The target is a YbaB/EbfC DNA-binding family protein from *Glycomyces*.

Target sequence: MRKSSDRETSASGIAEEARAFIEQMIEFGERSRPLRRLLEPAGIRVQSPGGEAAVVVTGGGVLIGVDFGAGHEDMDQRELAEMLLDAYDSALAEVERRRIESPEKAA

Starting binder, 79 residues: SPGNRYFEALAREIESPSSALAAVVALRRIARASRDPESRLAIQILVAFILRRFPEIVEDPEVQEAIREMNRDFREFAR

This is the structural model for those sequences.
Amino acid sequence: MRKSSDRETSASGIAEEARAFIEQMIEFGERSRPLRRLLEPAGIRVQSPGGEAAVVVTGGGVLIGVDFGAGHEDMDQRELAEMLLDAYDSALAEVERRRIESPEKAA
Amino acid sequence: SPGNRYFEALAREIESPSSALAAVVALRRIARASRDPESRLAIQILVAFILRRFPEIVEDPEVQEAIREMNRDFREFAR
């Protein structure tokens, strides 16, 4: 009895937790202004060397896009995640480079 | 909101559970590396849209850990 309930609670609990997270975040995104930087001009898009993946950040460094290209489904998930991470790091480096070059324009 | 429509469109470009899993794993790592609260929030919203499309990947332990981490981070931010 308890073991049966425990097994169902465990599976239901994980699914319920994910559903609550999904609803919470989508609701927050609908009402929130913390994402004003999504409206900043000119995104920076960085693609992996083979074109398997790309990330897009705003000029303020907010991640707004993950794209997958041809061949990504043939890749190991860890390898694909590492490519996305590398692309993201490159995108942030470009954001910082632009900030340093134009600090007075930000005023 | 314009931001949510953008994130929803991005999640729609993910066509398989394996790509969704890879995206969530990468986004978790990116969120941990980010010191910008707005970037973390954007990542959390994007992950939410991916999970809505591919609820079956929730069975993966790394996805479960990502959900717990992101939920904790959101609660800290929302305070």

Everything below is computed, not measured: the structures, and the verdicts on whether a change raises, lowers or preserves binding.

### Trial 1: A26→K and I45→L

The variant carrying A26→K and I45→L is predicted to bind much less strongly than the starting design. A26, on the binder's helix 2, rests against the target's A81 and L84. I45, on helix 3, packs against the target's M25. With both mutations, the model no longer places the binder reliably. A charged lysine is plausibly a poor partner for A81 and L84, but the two mutations aren't separated here. The starting design stays the working design.

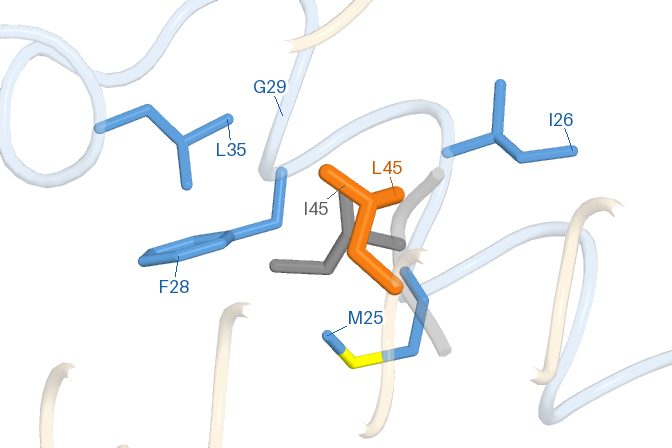
Close-up of I45→L near the target's M25, F28 and L35, with the old side chain in gray, the new one in orange and target residues in blue. In every panel, a dashed line is a polar contact in that particular model; only those that persist from model to model count as bonds in the text.

### Trial 2: A48→L

The likely effect of A48→L is that predicted binding gets much weaker. A48 sits on helix 3 of the binder, where its small side chain packs against the target's I22 and M25. The leucine variant has no dependable placement on the target. The surroundings are oily, so polarity isn't the obvious problem; the extra bulk may be. The mutation is dropped.

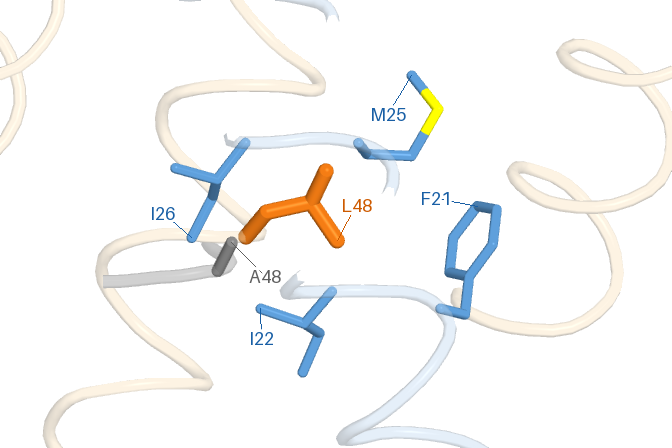
Close-up of A48→L beside the target's F21, I22, M25 and I26.

### Trial 3: G3→H and A22→W

With G3→H and A22→W in place, the binder is expected to bind the target more loosely. G3, on helix 1, only grazes the target's L38, while A22, on helix 2, packs against the target's Q77 and L80. Neither new side chain can be placed with confidence. Tryptophan is far larger than alanine and may not fit in that space, though histidine could share the blame. The working design is unchanged.

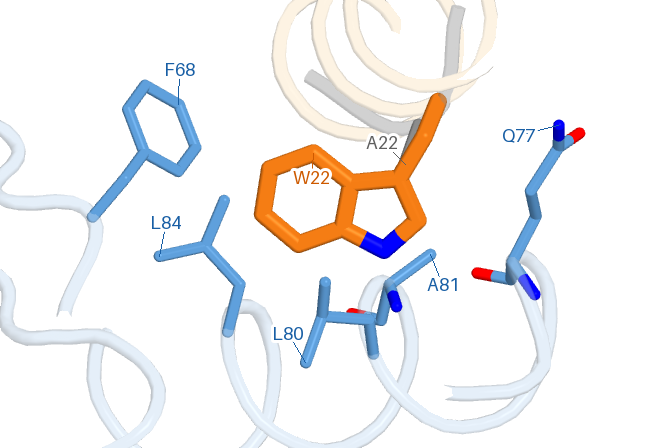
Close-up of A22→W near the target's F68, Q77, L80, A81 and L84.

### Trial 4: A33→R and N71→S

For A33→R with N71→S, the binder is predicted to be tighter than the working design. A33, on helix 2, has no lasting contact with the target. As arginine, it packs on the target's L85 and forms a salt bridge with D89. On helix 5, N71 gives up a hydrogen bond to the target's Q24, and S71 merely brushes F21. The new charge pairing is the likelier source of the gain, but the pair was tested together. Both mutations are carried forward.

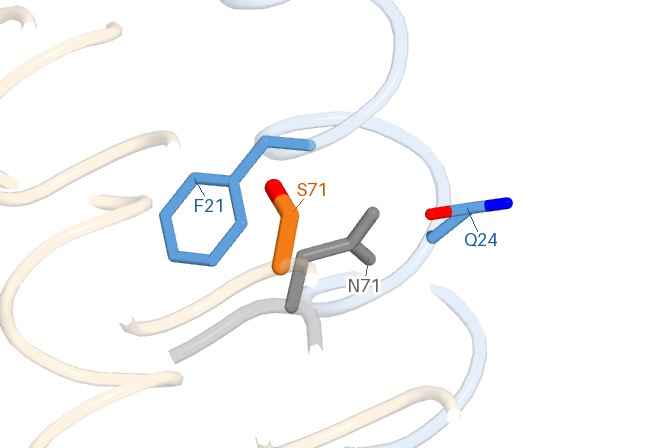
Close-up of N71→S near the target's F21 and Q24.

### Trial 5: Y6→R and E38→L

Scoring Y6→R together with E38→L suggests much poorer predicted binding to the target. Y6, on helix 1, packs against the target's I64. E38, on helix 3, packs on the target's L35 and forms a salt bridge with R37. The double mutant has no trustworthy placement, so there are no new contacts to read. Losing the salt bridge could hurt, but that is a guess, and neither mutation can be singled out. Both are set aside.

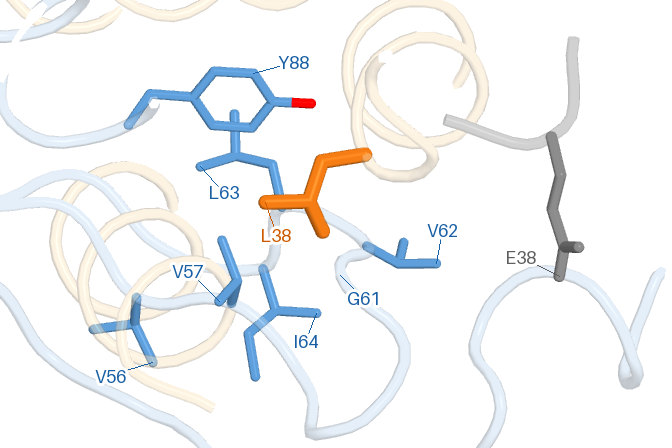
Close-up of E38→L, laid onto the earlier design's pose, with the target's V62, L63, I64 and Y88 among the residues drawn.

### Trial 6: G3→V and S18→R

The G3→V, S18→R change is predicted to help binding. On helix 1, G3 has no steady contact, whereas V3 packs on the target's L35. On helix 2, S18 barely reaches the target's E73; R18 hydrogen-bonds to that residue's backbone and packs on Q77. Each mutation turns a nearly idle position into a contact, which probably explains the gain, though not how it divides between them. Both join the working design.

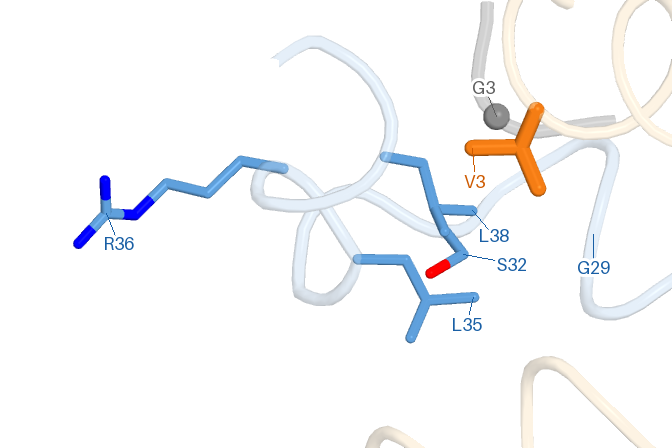
Close-up of G3→V near the target's G29, L35, R36 and L38.

### Trial 7: A26→Y

The A26→Y variant is predicted to bind much less strongly than the working design. A26 packs on the target's A81 and L84. Tyrosine touches more of the target at this spot (L63, L84, L85 and Y88) but loses A81. Elsewhere, the binder's I14 comes off the target's F68 and R18 comes off Q77. The larger ring may be pushing neighboring contacts out of place. Alanine stays at 26.

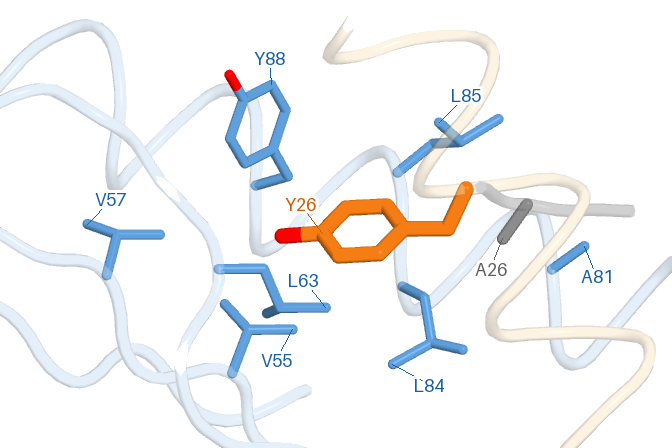
Close-up of A26→Y near the target's L63, A81, L84, L85 and Y88.

### Trial 8: V3→G and R33→A

The likely effect of V3→G with R33→A is that predicted binding gets weaker. These mutations restore the starting residues at two positions. V3 gives up its packing on the target's L35, leaving G3 just skimming L39, and R33 loses its salt bridge with D89. The loss of an oily contact and a charge pair fits the prediction, without showing which matters more. V3 and R33 are kept.

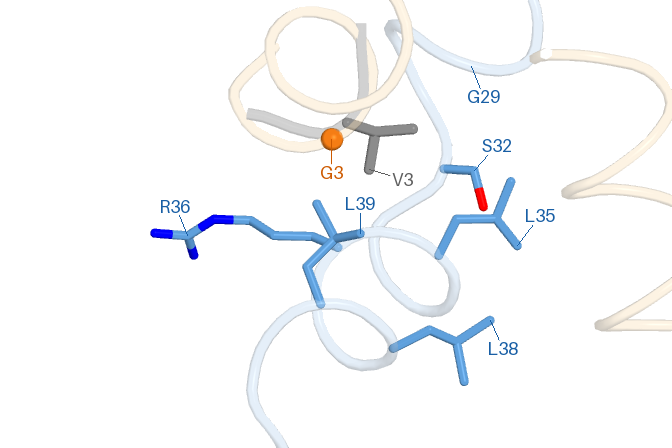
Close-up of V3→G near the target's L35, R36, L38 and L39.

### Trial 9: N4→Q and M70→I

With N4→Q and M70→I in place, the binder is expected to bind the target much more loosely. N4, on helix 1, packs on the target's G29 and hydrogen-bonds to E30 and to the backbone of I26. Q4 only packs on E30. On helix 5, residue 70 packs on the target's F21 either way. The binder's S1 and V3 also lose contacts. The lost hydrogen bonds offer a reasonable explanation, but M70→I isn't cleared. Neither mutation is kept.

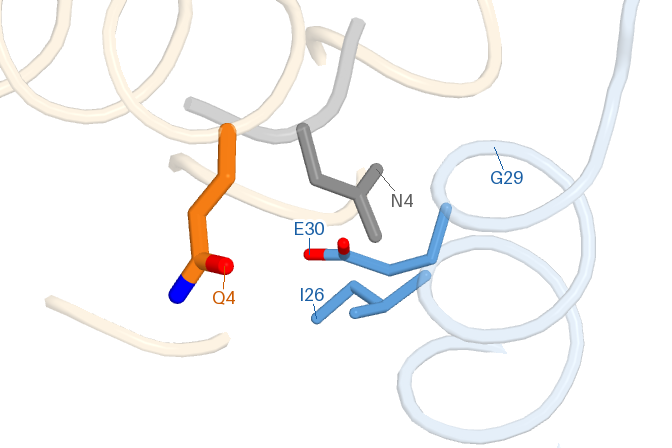
Close-up of N4→Q near the target's I26, G29 and E30.

### Trial 10: Y6→R

For Y6→R on its own, the binder is predicted to be tighter than the working design. Y6 packs on the target's I64 and hydrogen-bonds to its backbone. R6 turns to a different stretch, bonding to the backbone of L38 and E40 and packing on L39. Arginine's long, polar side chain probably suits these exposed backbone groups. The same mutation was part of the poorly ranked pair in trial 5, and the contacts don't explain the difference. R6 is carried forward.

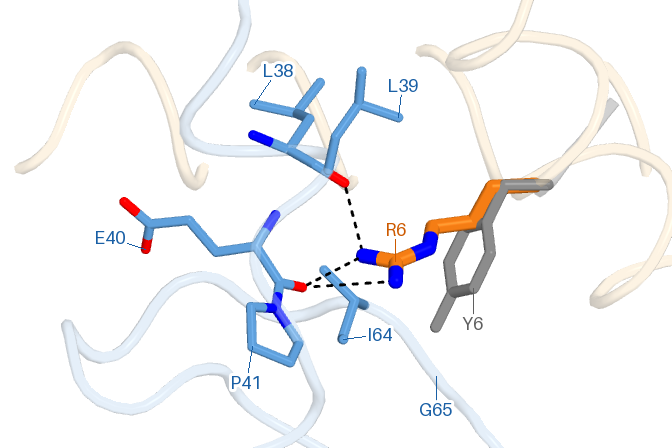
Close-up of Y6→R near the target's L38, L39, E40 and I64.

### Trial 11: S19→E and V25→R

Scoring S19→E with V25→R suggests better predicted binding to the target. Both positions are on helix 2. S19 packs on the target's F68 and hydrogen-bonds to H72; E19 keeps both contacts and adds packing on H72. V25 packs on the target's A81, and R25 adds R78, a residue of like charge. Glutamate's fuller contact with H72 may help, while the arginine's role is harder to read. The two arrive together, and both are adopted.

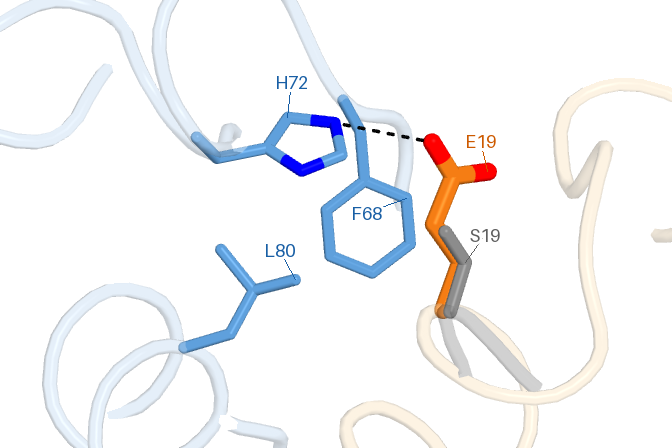
Close-up of S19→E near the target's F68, H72 and L80.

### Trial 12: V47→T

The V47→T change is predicted to be neutral for binding. V47 lies on helix 3 and has only a light touch on the target's F21. Threonine packs on that same phenylalanine a little more firmly. The two side chains are close in size, which may be why so little changes. The working design keeps valine.

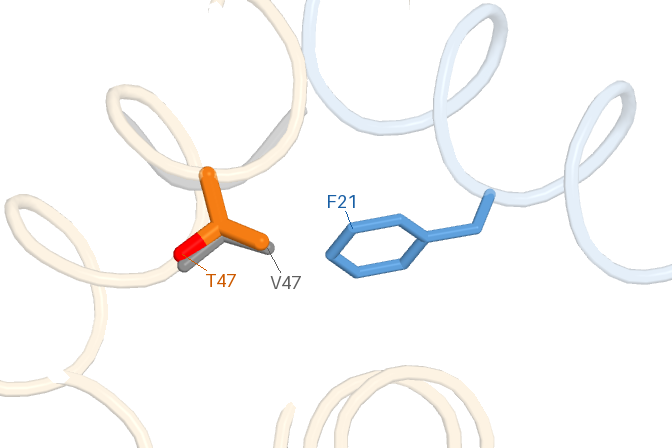
Close-up of V47→T beside the target's F21.

### Trial 13: R52→M and I67→F

The R52→M, I67→F variant is predicted to bind about as strongly as the working design. On helix 3, residue 52 packs on the target's I22 and I26 as either arginine or methionine. On helix 5, I67 packs on the target's A18 and F21, and F67 keeps both while adding E17. Oily replacements seem to preserve the main packing at both positions, though opposing effects could also cancel. Neither mutation is carried forward.

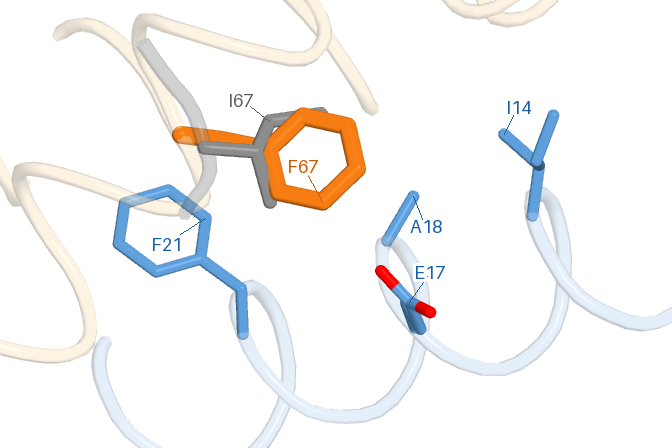
Close-up of I67→F near the target's I14, E17, A18 and F21.

### Trial 14: I30→K

The likely effect of I30→K is that predicted binding gets weaker. I30, on helix 2, packs on the target's L85 and Y88. Lysine still touches both and gains a salt bridge with D89. That looks favorable on paper, but a charged side chain is probably less at home than isoleucine against leucine and tyrosine, and the binder's R33 already pairs with D89. Isoleucine stays.

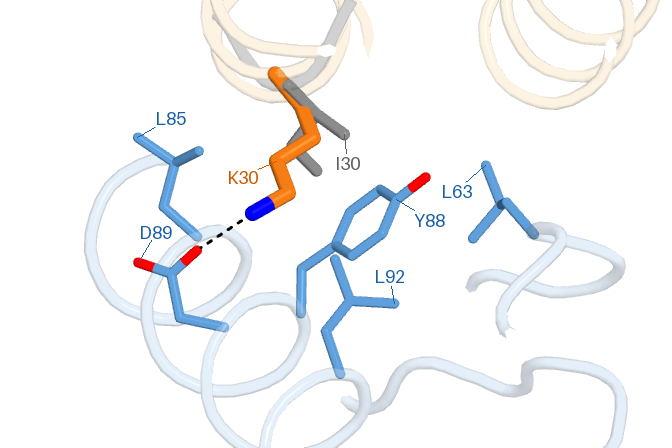
Close-up of I30→K near the target's L85, Y88 and D89.

### Trial 15: E38→L

With E38→L in place, the binder is expected to bind the target more tightly. E38 packs on the target's R37 and forms a salt bridge with it. The new leucine gives that up and packs on the target's P34, L35 and L38, while the binder's R6 gains hydrogen bonds to the backbone of L39 and P41. An oily side chain seems to suit this oily patch better than a charge pair. Trial 5 included this mutation in a different background and fared badly, which the contacts leave unexplained. The leucine is carried forward.

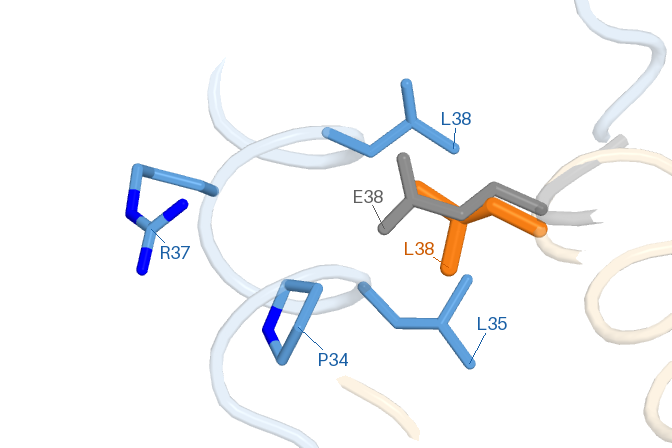
Close-up of E38→L near the target's P34, L35, R37 and L38.

### Trial 16: I67→E

For I67→E, the binder is predicted to be much looser than the working design. I67 packs on the target's A18 and F21. With glutamate there, the model gives no dependable placement. An acid is probably a poor match for that oily surface, and the target's own acidic E17 is nearby. Isoleucine stays.

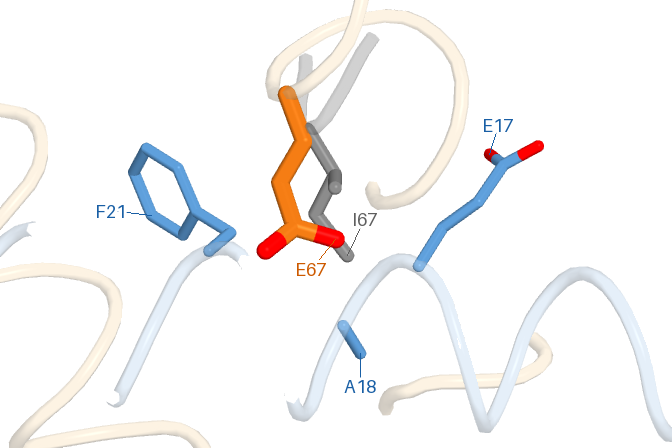
Close-up of I67→E, laid onto the earlier design's pose, near the target's E17, A18 and F21.

### Trial 17: Q44→F

Scoring Q44→F suggests unchanged predicted binding to the target. Q44, on helix 3, packs on the target's F21 and M25, and phenylalanine packs on the same two. Elsewhere, the binder's S1 loses a hydrogen bond to the target's E30, and R6 loses its packing on L39. An aromatic ring should suit F21 and M25, but those losses may offset any benefit. Glutamine is retained.

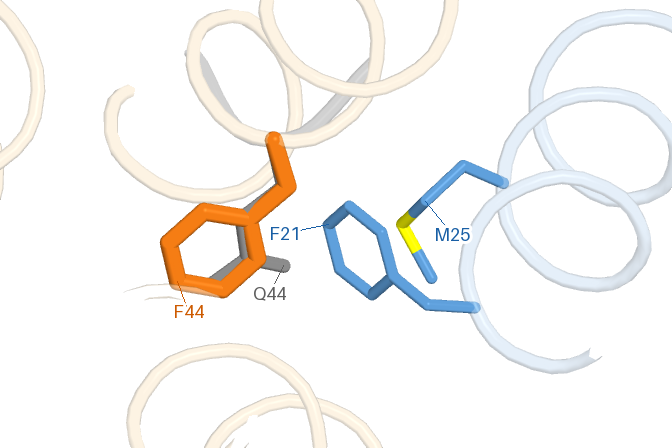
Close-up of Q44→F near the target's F21 and M25.

### Trial 18: S39→V

The S39→V change is predicted to hurt binding. S39, on helix 3, packs on the target's V62; valine shifts to G61. Farther away, the binder's R6 loses hydrogen bonds to the backbone of P41 and A42. Those lost bonds are the most visible cost, though the contacts don't show how residue 39 brings it about. Serine stays.

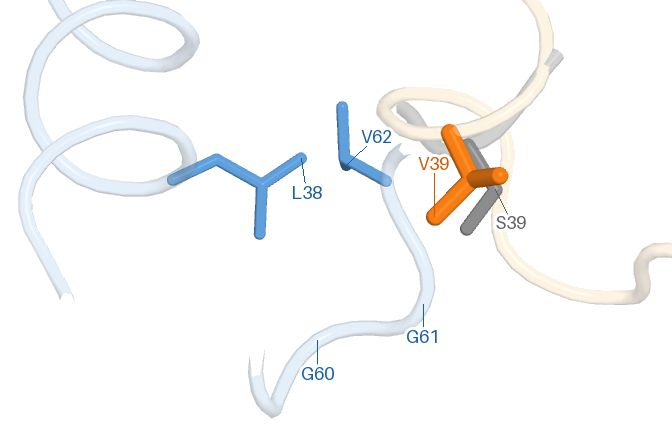
Close-up of S39→V near the target's L38, G60, G61 and V62.

### Trial 19: A48→L and R52→K

The A48→L, R52→K variant is predicted to bind less strongly than the working design. L48 packs on the target's F21, I22 and M25, just as A48 does. R52 packs on I22 and I26, but K52 only grazes I22. The weaker packing at 52 may contribute, and A48→L was already unfavorable alone in trial 2. Neither mutation is adopted.

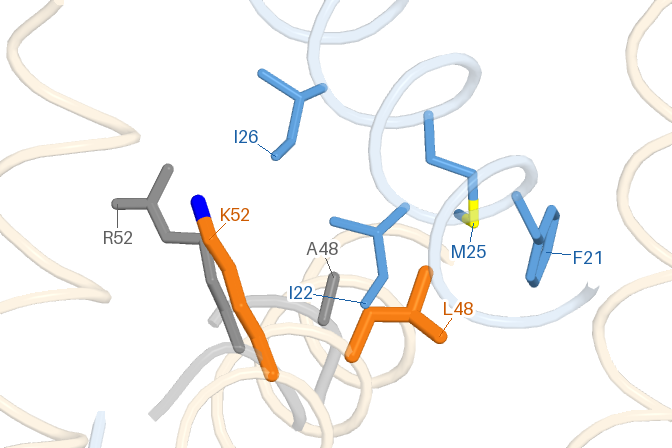
Close-up of A48→L and R52→K near the target's F21, I22, M25 and I26.

### The final design

The best design overall is the one set in trial 15. It differs from the start by G3→V, Y6→R, S18→R, S19→E, V25→R, A33→R, E38→L and N71→S, and is predicted to bind far more strongly.

Final binder: SPVNRRFEALAREIESPREALAAVRALRRIARRSRDPLSRLAIQILVAFILRRFPEIVEDPEVQEAIREMSRDFREFAR

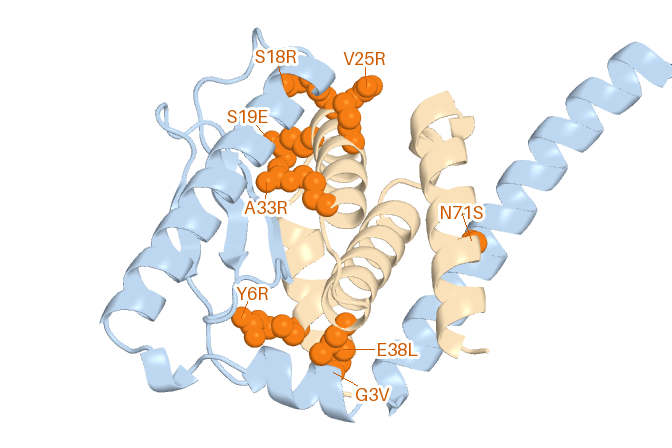
The whole final complex, with the target in pale blue, the binder in pale orange and the side chains that differ from the start as orange spheres.

### What this target wants from a binder

The predictions favor oily side chains against the target's oily patches. Leucine at 38 suits P34, L35 and L38, at least in the later background, and valine at 3 adds packing nearby, though it was only ever tested alongside other changes. Isoleucine at 30 does better than lysine against L85 and Y88. Position 67 wants an oily residue facing A18 and F21, and glutamate there looks very costly.

Room matters as much as oiliness. Positions 26 and 48 favor alanine: tyrosine at 26 and leucine at 48 each look harmful alone. Tryptophan at 22 is also suspect, though it was tested only with another mutation.

Polar and charged side chains are favored where they have a clear partner. Arginine at 6 reaches the target's backbone around L38 to A42, and arginine at 33 pairs with D89, though it was never tested alone. Arginine at 18 and glutamate at 19 engage the stretch around H72, but their separate shares are unknown. Asparagine at 4 and serine at 39 are best left alone, with the caveat that position 4 was changed only in a pair. Positions 44 and 47 look more forgiving.